# Reading a nanobody interface with a MazG-like protein

The target is a MazG-like family protein from an unclassified Streptomyces, possibly just one domain of it, and the binder is a nanobody. Every structure here, and every gain, loss or tie, is an estimate from computation rather than a measurement.

Target sequence: MSEQNDQSPELWSGIDELCTWVEAGQPFGGREGLLLGMLKLSEEVGEVAEAVIGATGQNQRKGVTHTWDDVQAELCDVVITALVALRMLTPDTQEVFTRHLARVMERSLGPSAVVHPQDLPTPRGVGEVR

Starting nanobody: DVQLVESGGGLVQAGGSLGLSCAASGTIHKFSIMGWYRQAPGKQREMVATSIADVAPEYADSAKGRFTISRDNAKNTVYLQMNSLKPEDTAVYYCNYMRLDKGFKFDYYWGQGTQVTVSS

Modelled complex:
Amino acid sequence: MSEQNDQSPELWSGIDELCTWVEAGQPFGGREGLLLGMLKLSEEVGEVAEAVIGATGQNQRKGVTHTWDDVQAELCDVVITALVALRMLTPDTQEVFTRHLARVMERSLGPSAVVHPQDLPTPRGVGEVR
Amino acid sequence: DVQLVESGGGLVQAGGSLGLSCAASGTIHKFSIMGWYRQAPGKQREMVATSIADVAPEYADSAKGRFTISRDNAKNTVYLQMNSLKPEDTAVYYCNYMRLDKGFKFDYYWGQGTQVTVSS
């Protein structure tokens, strides 16, 4: 029993509830939820781009039409939509996502890339000049 | 809201052709599915053809090679061209639109249907 491993139960349980909601609402009980979820993801990515254009005023005809808070909300919608779609593909969504995130971190950062100076046999670079 | 109105049904002899159209009113989103379903007496409603604006159409096995779905997003209309009709194609044909909205709720609508009758 590991109570500390439950520190983000609202995220994953929320994704589970949303997926259950979508599946319960399917008119034919088939692949519509999965297919429309993928289409929804494409739409949400476009809304992020539109919000950025609106927040920076890059469409000179329309000017500033969005805030950076709007951009944050659209990014959240993208993440939520992607996780719901992943949940439609696998019951092990947290494990699949977390394992994939660890793989990305290893490619970019490496778990051993940041080493505490006390763990090295020669910590001469810290606190010395020259 | 979306309203769907089918037209083009009627009586046709076996081997003939018939074109159905479905005009949608209201806001139609690009990232949506429109399609044709049919229901014969005593049978469950079944998919005939579906169209996604950016993806190739999908057909039931019974429709492949004979039916063609097309979609005109500018007119908010989906079409079903039915060729080489058989008595087994006799049914009420329904237009369908479905999308997931921002709140993960299915927006889906049916038309009232149009009767297709194929006689020998």

Numbering runs sequentially along each chain, not by an antibody scheme.

The starting design sits against a mostly helical surface. From CDR1 and CDR2, the binder's F31, I33 and I52 cover the stretch around target L35, L36 and L39. In CDR3, F104 lies among target L18, V22, K40, I80, T81 and V84, while M98, F106 and Y108 meet the target's Q26–F28 loop. The binder's R99 and K102 form salt bridges with acidic target residues.

Each candidate mutates the current lead, the best design so far, and is compared with it.

## 1. M98→W + F106→T

Both mutations are in CDR3. M98 touches target P27, F28, E32 and L36, and F106 spreads over a neighboring patch that includes V22, G25, Q26 and P27.

The candidate is predicted to bind worse, and no reliable pose emerges. Crowding at 98 or lost nonpolar surface at 106 could be responsible.

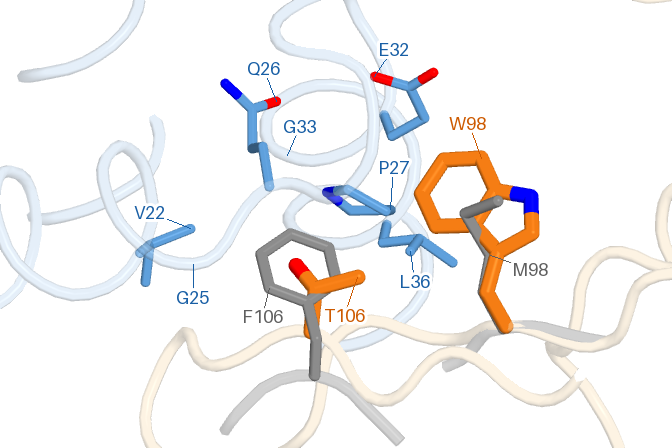
M98→W + F106→T overlaid on the earlier pose near target P27, E32 and L36, with old side chains gray, new ones orange and target residues blue. Here and below, any dashes link polar atoms that lie close in one sampled model; the description keeps to bonds found in a majority of the models.

## 2. S32→F + G103→F

Two small residues become aromatic. S32 in CDR1 only grazes target L36 and L39, and G103 in CDR3 brushes target W21.

The calculation disfavors the pair and cannot place the nanobody with confidence. There may be no room for the rings, or CDR3 may need glycine's backbone freedom.

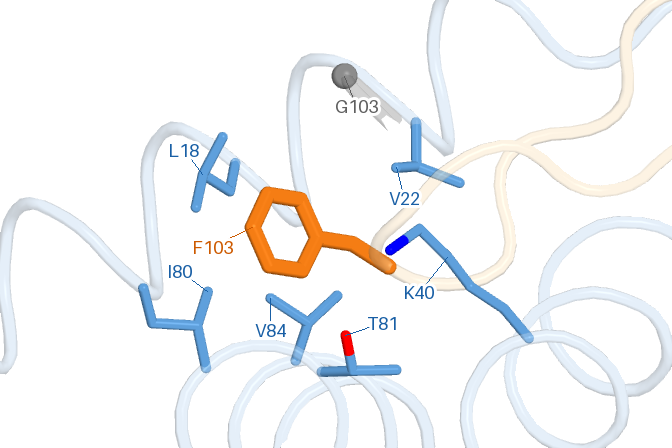
G103→F overlaid on the earlier pose, with target L18, V22 and K40.

## 3. F31→L

The ring of F31, in CDR1, rests against target L39, S42 and E43.

Leucine is predicted to be harmful, leaving the pose uncertain. Since it is also hydrophobic, this single mutation suggests that the size or flat face of phenylalanine matters.

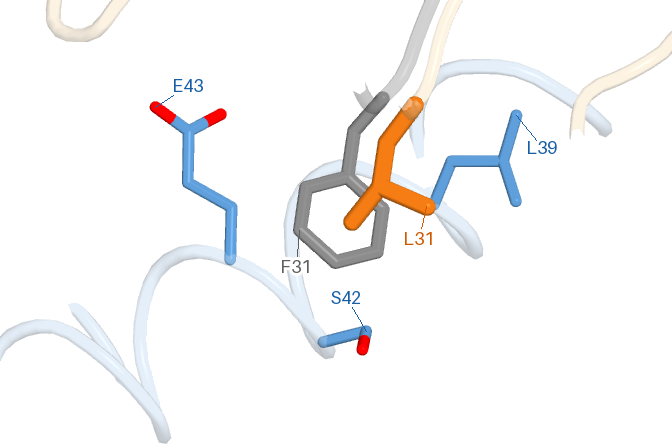
F31→L beside target L39, S42 and E43.

## 4. I33→P + I52→Y

I33 in CDR1 contacts target L35 and L36, while I52 in CDR2 contacts target L35 and L39.

This is a poorer predicted binder, with no dependable pose. Proline may distort the backbone, and tyrosine may be too bulky for a patch where aliphatic side chains meet.

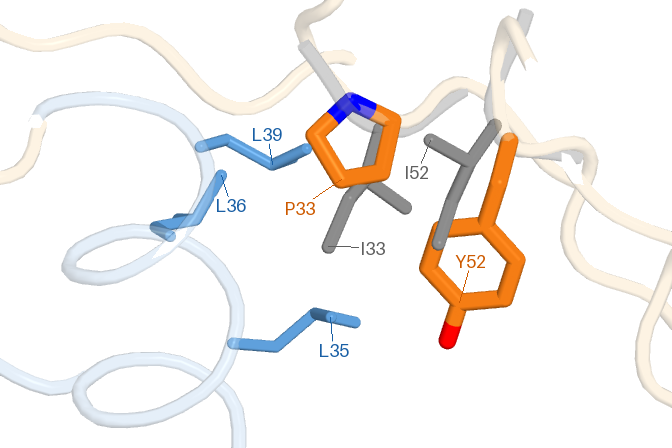
I33→P + I52→Y overlaid on the earlier pose, with target L35, L36 and L39.

## 5. F31→R + K105→L

Arginine replaces the ring lying against target L39, S42 and E43. In CDR3, leucine replaces a lysine that only skims target W21.

Predicted binding is worse, and the complex is not confidently modelled. Arginine could in principle pair with target E43, but losing the ring may cost more, as candidate 3 suggests. The part played by K105→L is unknown.

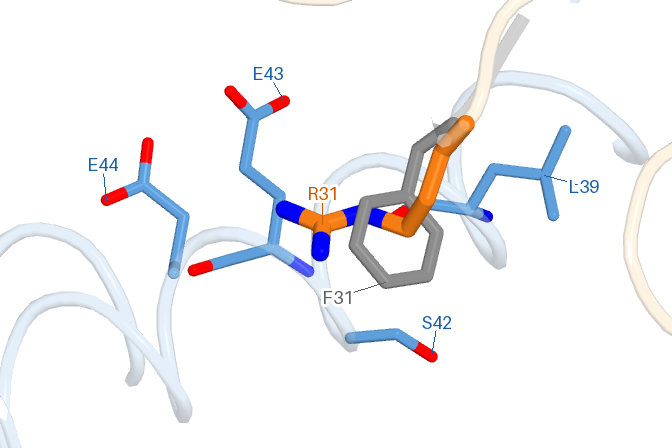
F31→R overlaid on the earlier pose, near target L39, S42, E43 and E44.

## 6. L100→A

L100 reaches from CDR3 to target V22 and L36.

Trimming it to alanine is disfavored, and the calculation finds no convincing pose. A methyl group probably cannot fill the space between those hydrophobic residues.

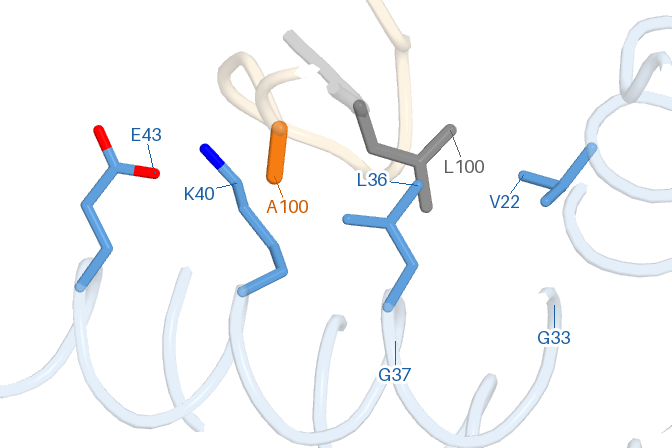
L100→A with target V22, L36 and K40.

## 7. I52→L + L100→W

I52, which touches target L35 and L39, becomes its isomer, and L100, which touches target V22 and L36, becomes much larger.

Together they are predicted to be harmful, with no trustworthy pose. Tryptophan may overfill the space at 100, though the altered branching at 52 could also matter.

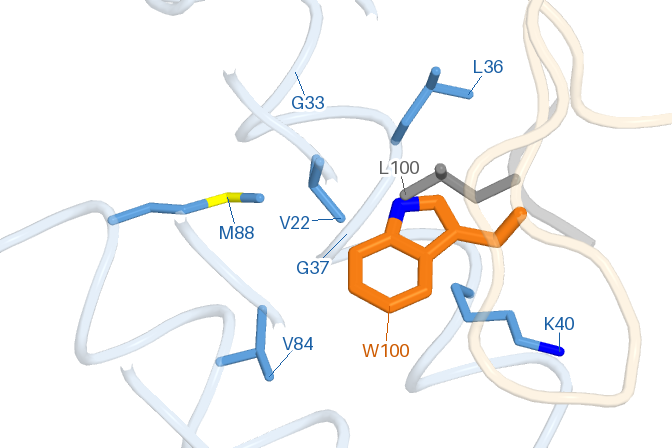
L100→W among target V22, L36, K40 and V84.

## 8. F106→M

A flexible chain replaces the CDR3 ring that contacts target V22, G25, Q26, P27, E32, G33 and L36.

The swap is predicted to be harmless, with binding about the same, and the current lead stays. M106 touches only target G25 and L36, while the binder's L100 picks up target K40. Position 106 apparently does not need an aromatic ring.

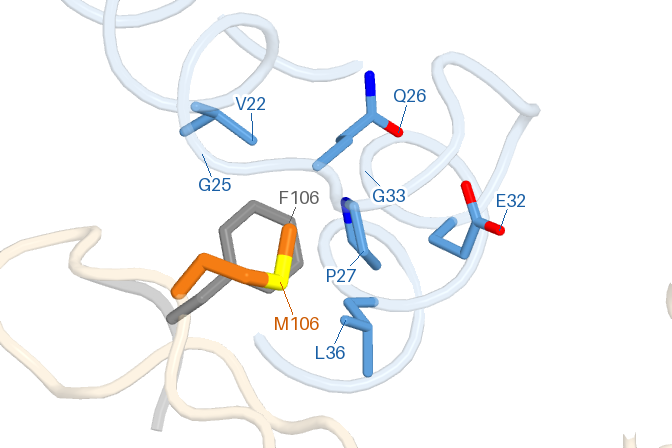
F106→M with target G25, Q26, P27 and L36.

## 9. S32→Y + I33→F

Two adjacent CDR1 residues gain rings. S32 has only glancing contact with target L36 and L39, whereas I33 sits against target L35 and L36.

The candidate is a poorer predicted binder whose placement is unresolved. As with candidate 2, added bulk in this part of CDR1 is a plausible cause, although neither candidate isolates it.

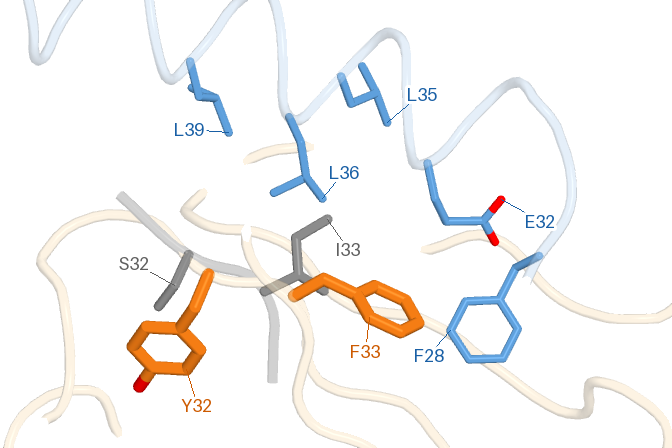
S32→Y + I33→F near target L35, L36 and L39.

## 10. M98→W

This mutation from candidate 1 now comes alone, replacing the methionine that touches target P27, F28, E32 and L36.

It is predicted to bind worse, again without a reliable pose. The rigid indole probably cannot fit where methionine bends. Because M98→W is harmful by itself, candidate 1 says little about threonine at 106.

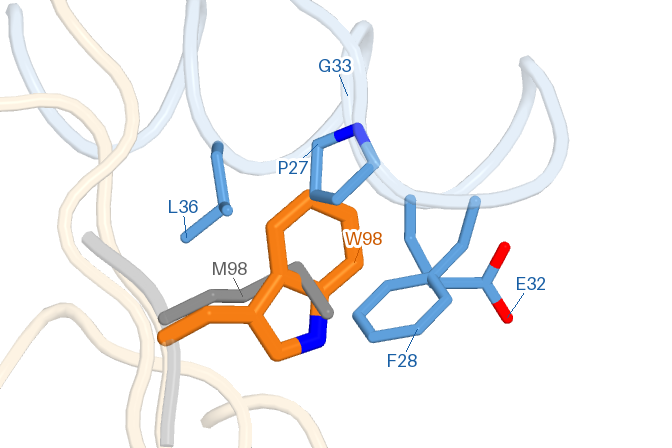
M98→W beside target P27, F28, E32 and L36.

## 11. P57→T + F104→W

P57 in CDR2 has no lasting contact with the target. F104 nestles among target L18, V22, K40, I80, T81 and V84, and its backbone hydrogen-bonds to target W21.

The calculation favors this candidate, which becomes the current lead with both mutations. W104 keeps most of those neighbors and now lies against target W21, but loses the hydrogen bond and the I80 contact. The binder's A53 gains target L39 and K105 gains target W21, while K102 gives up its salt bridge to target E44.

The larger ring likely fills this mostly hydrophobic pocket more fully. T57 stays clear of the target, but an indirect contribution cannot be excluded.

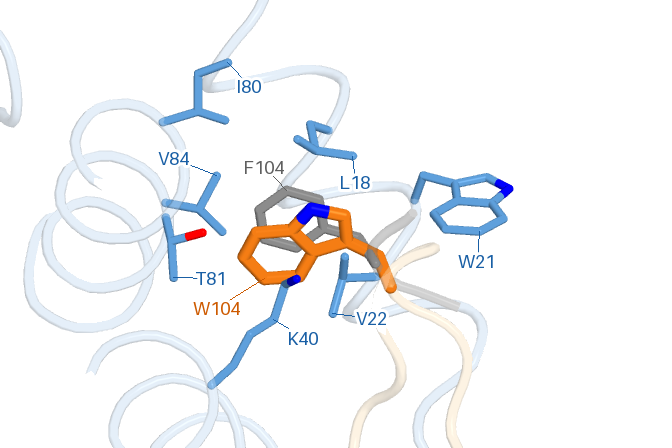
F104→W among target L18, W21, V22, K40, T81 and V84.

## 12. F106→L

In the current lead, F106 contacts target V22, G25, Q26, P27, G33 and L36.

Leucine is predicted to be helpful and is carried forward. L106 touches target Q26 and F28, and the binder's Y108 also reaches F28, while I33 gains target L39. The binder's A53, L100 and K105 lose their contacts with target L39, L36 and W21, respectively.

A compact hydrophobic side chain may let CDR3 settle better against the target loop, though the mixed contact changes do not fully explain the gain.

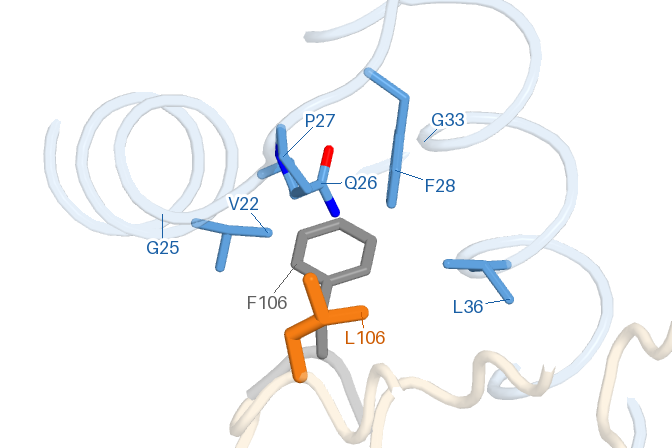
F106→L with target Q26, P27, F28 and L36.

## 13. I52→G + L106→G

Two side chains disappear: I52, now touching target L39, and L106, touching target Q26 and F28.

The candidate is predicted to bind far worse, and no credible pose remains. It removes nonpolar surface at two sites and probably loosens both loops, so the cost cannot be assigned to either mutation.

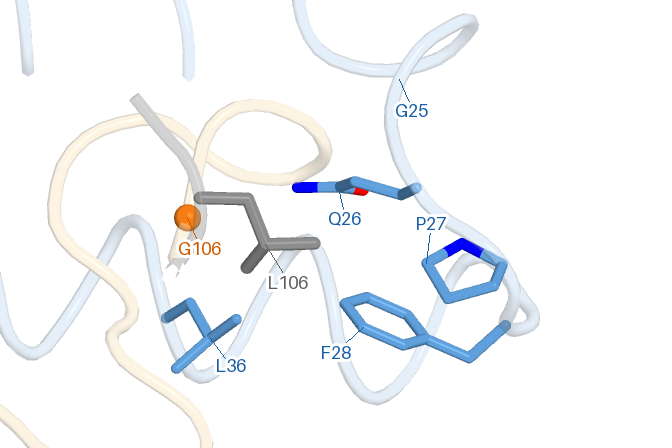
L106→G overlaid on the earlier pose, beside target Q26, P27 and F28.

## 14. I52→W + A53→V

Both CDR2 residues grow. I52 rests on target L39, which A53 only just reaches.

The pair is strongly disfavored. W52 contacts target L35 instead, and V53 makes no steady contact. In CDR3, M98 and Y108 lose target F28, and L106 loses target Q26. Extra bulk in CDR2 may therefore be nudging CDR3 off the target loop.

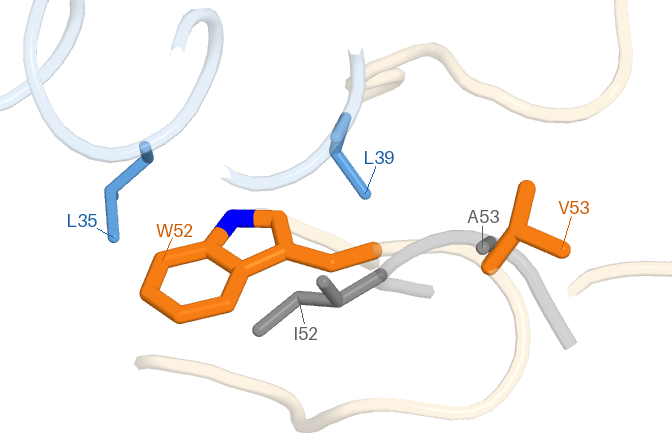
I52→W + A53→V next to target L35 and L39.

## 15. W104→V

A small branched side chain replaces the indole surrounded by target L18, V22, K40, T81 and V84.

The result is a much poorer predicted binder, with no well-defined pose. Valine presumably leaves much of the pocket empty, which points to 104 as an anchor that needs size as well as hydrophobicity.

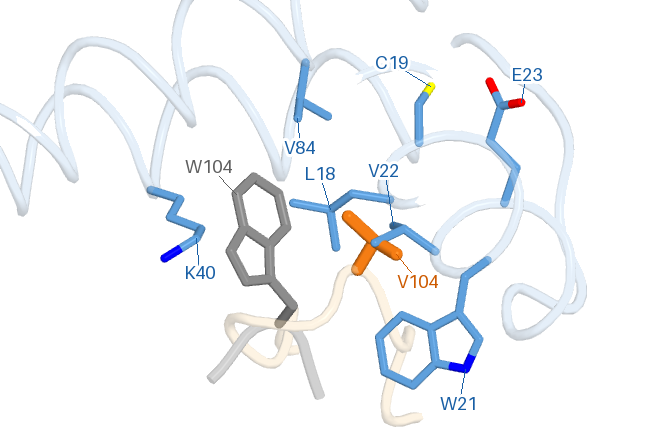
W104→V overlaid on the earlier pose, with target L18, W21, V22 and V84.

## 16. E58→M + L106→I

E58 in CDR2 forms a salt bridge with target R31, and L106 contacts target Q26 and F28.

This combination is predicted to bind worse. M58 has no persistent contact, while I106 touches target V22, G25, Q26 and L36. The binder's Y37, M98 and L100 gain target F28, P27 and L36, respectively, but K102 loses its backbone hydrogen bond to target K40 and its salt bridge to target D77.

The lost polar interactions may outweigh the new nonpolar ones, although the two mutations cannot be separated.

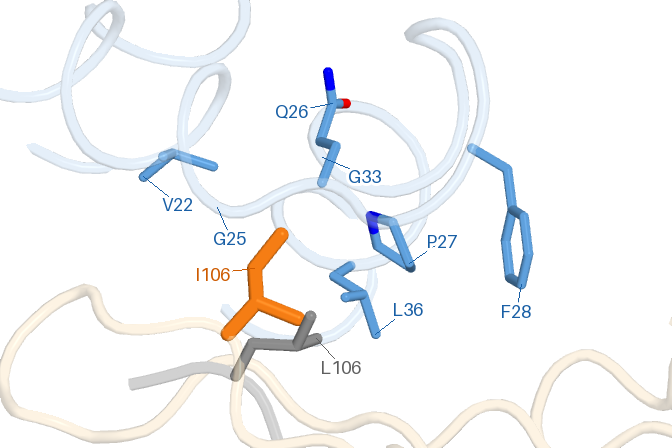
L106→I with target V22, G25, Q26, F28 and L36.

## 17. H29→S + R99→Y

Both residues lie near target E43. H29 in CDR1 touches it lightly, and R99 in CDR3 forms a salt bridge with it.

The candidate is a better predicted binder, and both mutations enter the current lead. Y99 hydrogen-bonds to target E43 and lies against it, while S29 remains marginal. The binder's I52, A53 and L100 regain target L35, L39 and L36, respectively, though F31 loses L39.

Tyrosine may suit this glutamate by offering a polar partner and a flat surface at once, but H29→S could share the credit.

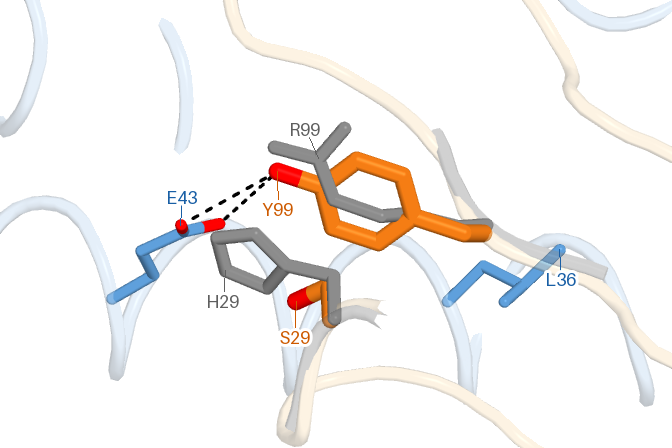
H29→S + R99→Y with target L36 and E43.

## 18. I52→A + L100→N

Alanine shortens I52, which contacts target L35 and L39. Polar asparagine replaces L100, which contacts target L36 and K40.

The calculation strongly disfavors the pair, and the pose shifts. A52 merely grazes target L36, and N100 is only in light contact with target V22 and K40. The binder's W104 gains target I80 and L106 gains target G25, but I33 and A53 lose target L39, and K102 loses its hydrogen bond to target K40. Weakening two hydrophobic supports probably lets the nanobody slip.

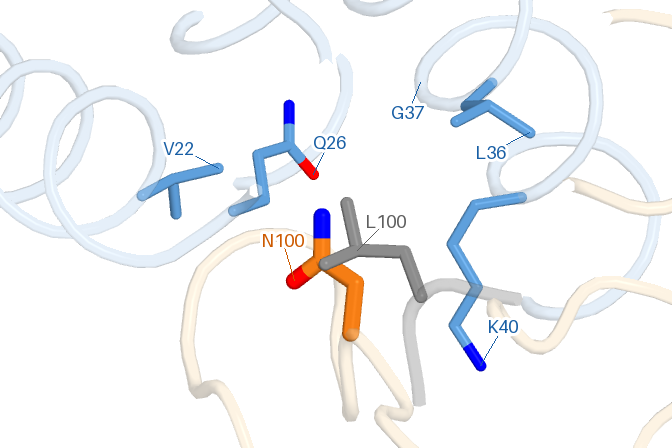
L100→N near target V22, L36 and K40.

## What this target wants

The best design overall is candidate 17, carrying H29→S + P57→T + R99→Y + F104→W + F106→L. It is predicted to bind far better than the starting design, and its interface is confidently modelled.

Final nanobody: DVQLVESGGGLVQAGGSLGLSCAASGTISKFSIMGWYRQAPGKQREMVATSIADVATEYADSAKGRFTISRDNAKNTVYLQMNSLKPEDTAVYYCNYMYLDKGWKLDYYWGQGTQVTVSS

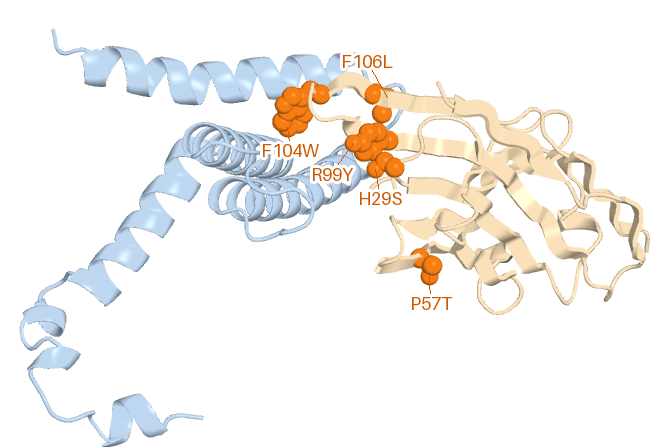
The final complex, with the target pale blue, the binder pale orange and side chains that differ from the start as orange spheres.

The predictions favor a large aromatic at binder position 104, with tryptophan in the pocket formed by target L18, W21, V22, K40, T81 and V84. Nearby they favor moderate hydrophobic side chains: methionine at 98 against target F28 and L36, leucine at 100 against target L36 and K40, and leucine at 106 on the target's Q26–F28 loop.

They also favor keeping the binder's F31 beside target S42 and E43, and its I33 and I52 on the leucine patch of target L35, L36 and L39, although those isoleucines are only ever mutated in pairs with another change. The best predicted design adds polar partners, with Y99 meeting target E43, E58 meeting target R31, and K102 meeting target E74 and D77.

The clearest things to avoid, according to the calculation, are smaller side chains at 31, 100 and 104 and tryptophan at 98. Paired mutations also caution against rings at 32, 33 and 103, and against either enlarging or trimming 52.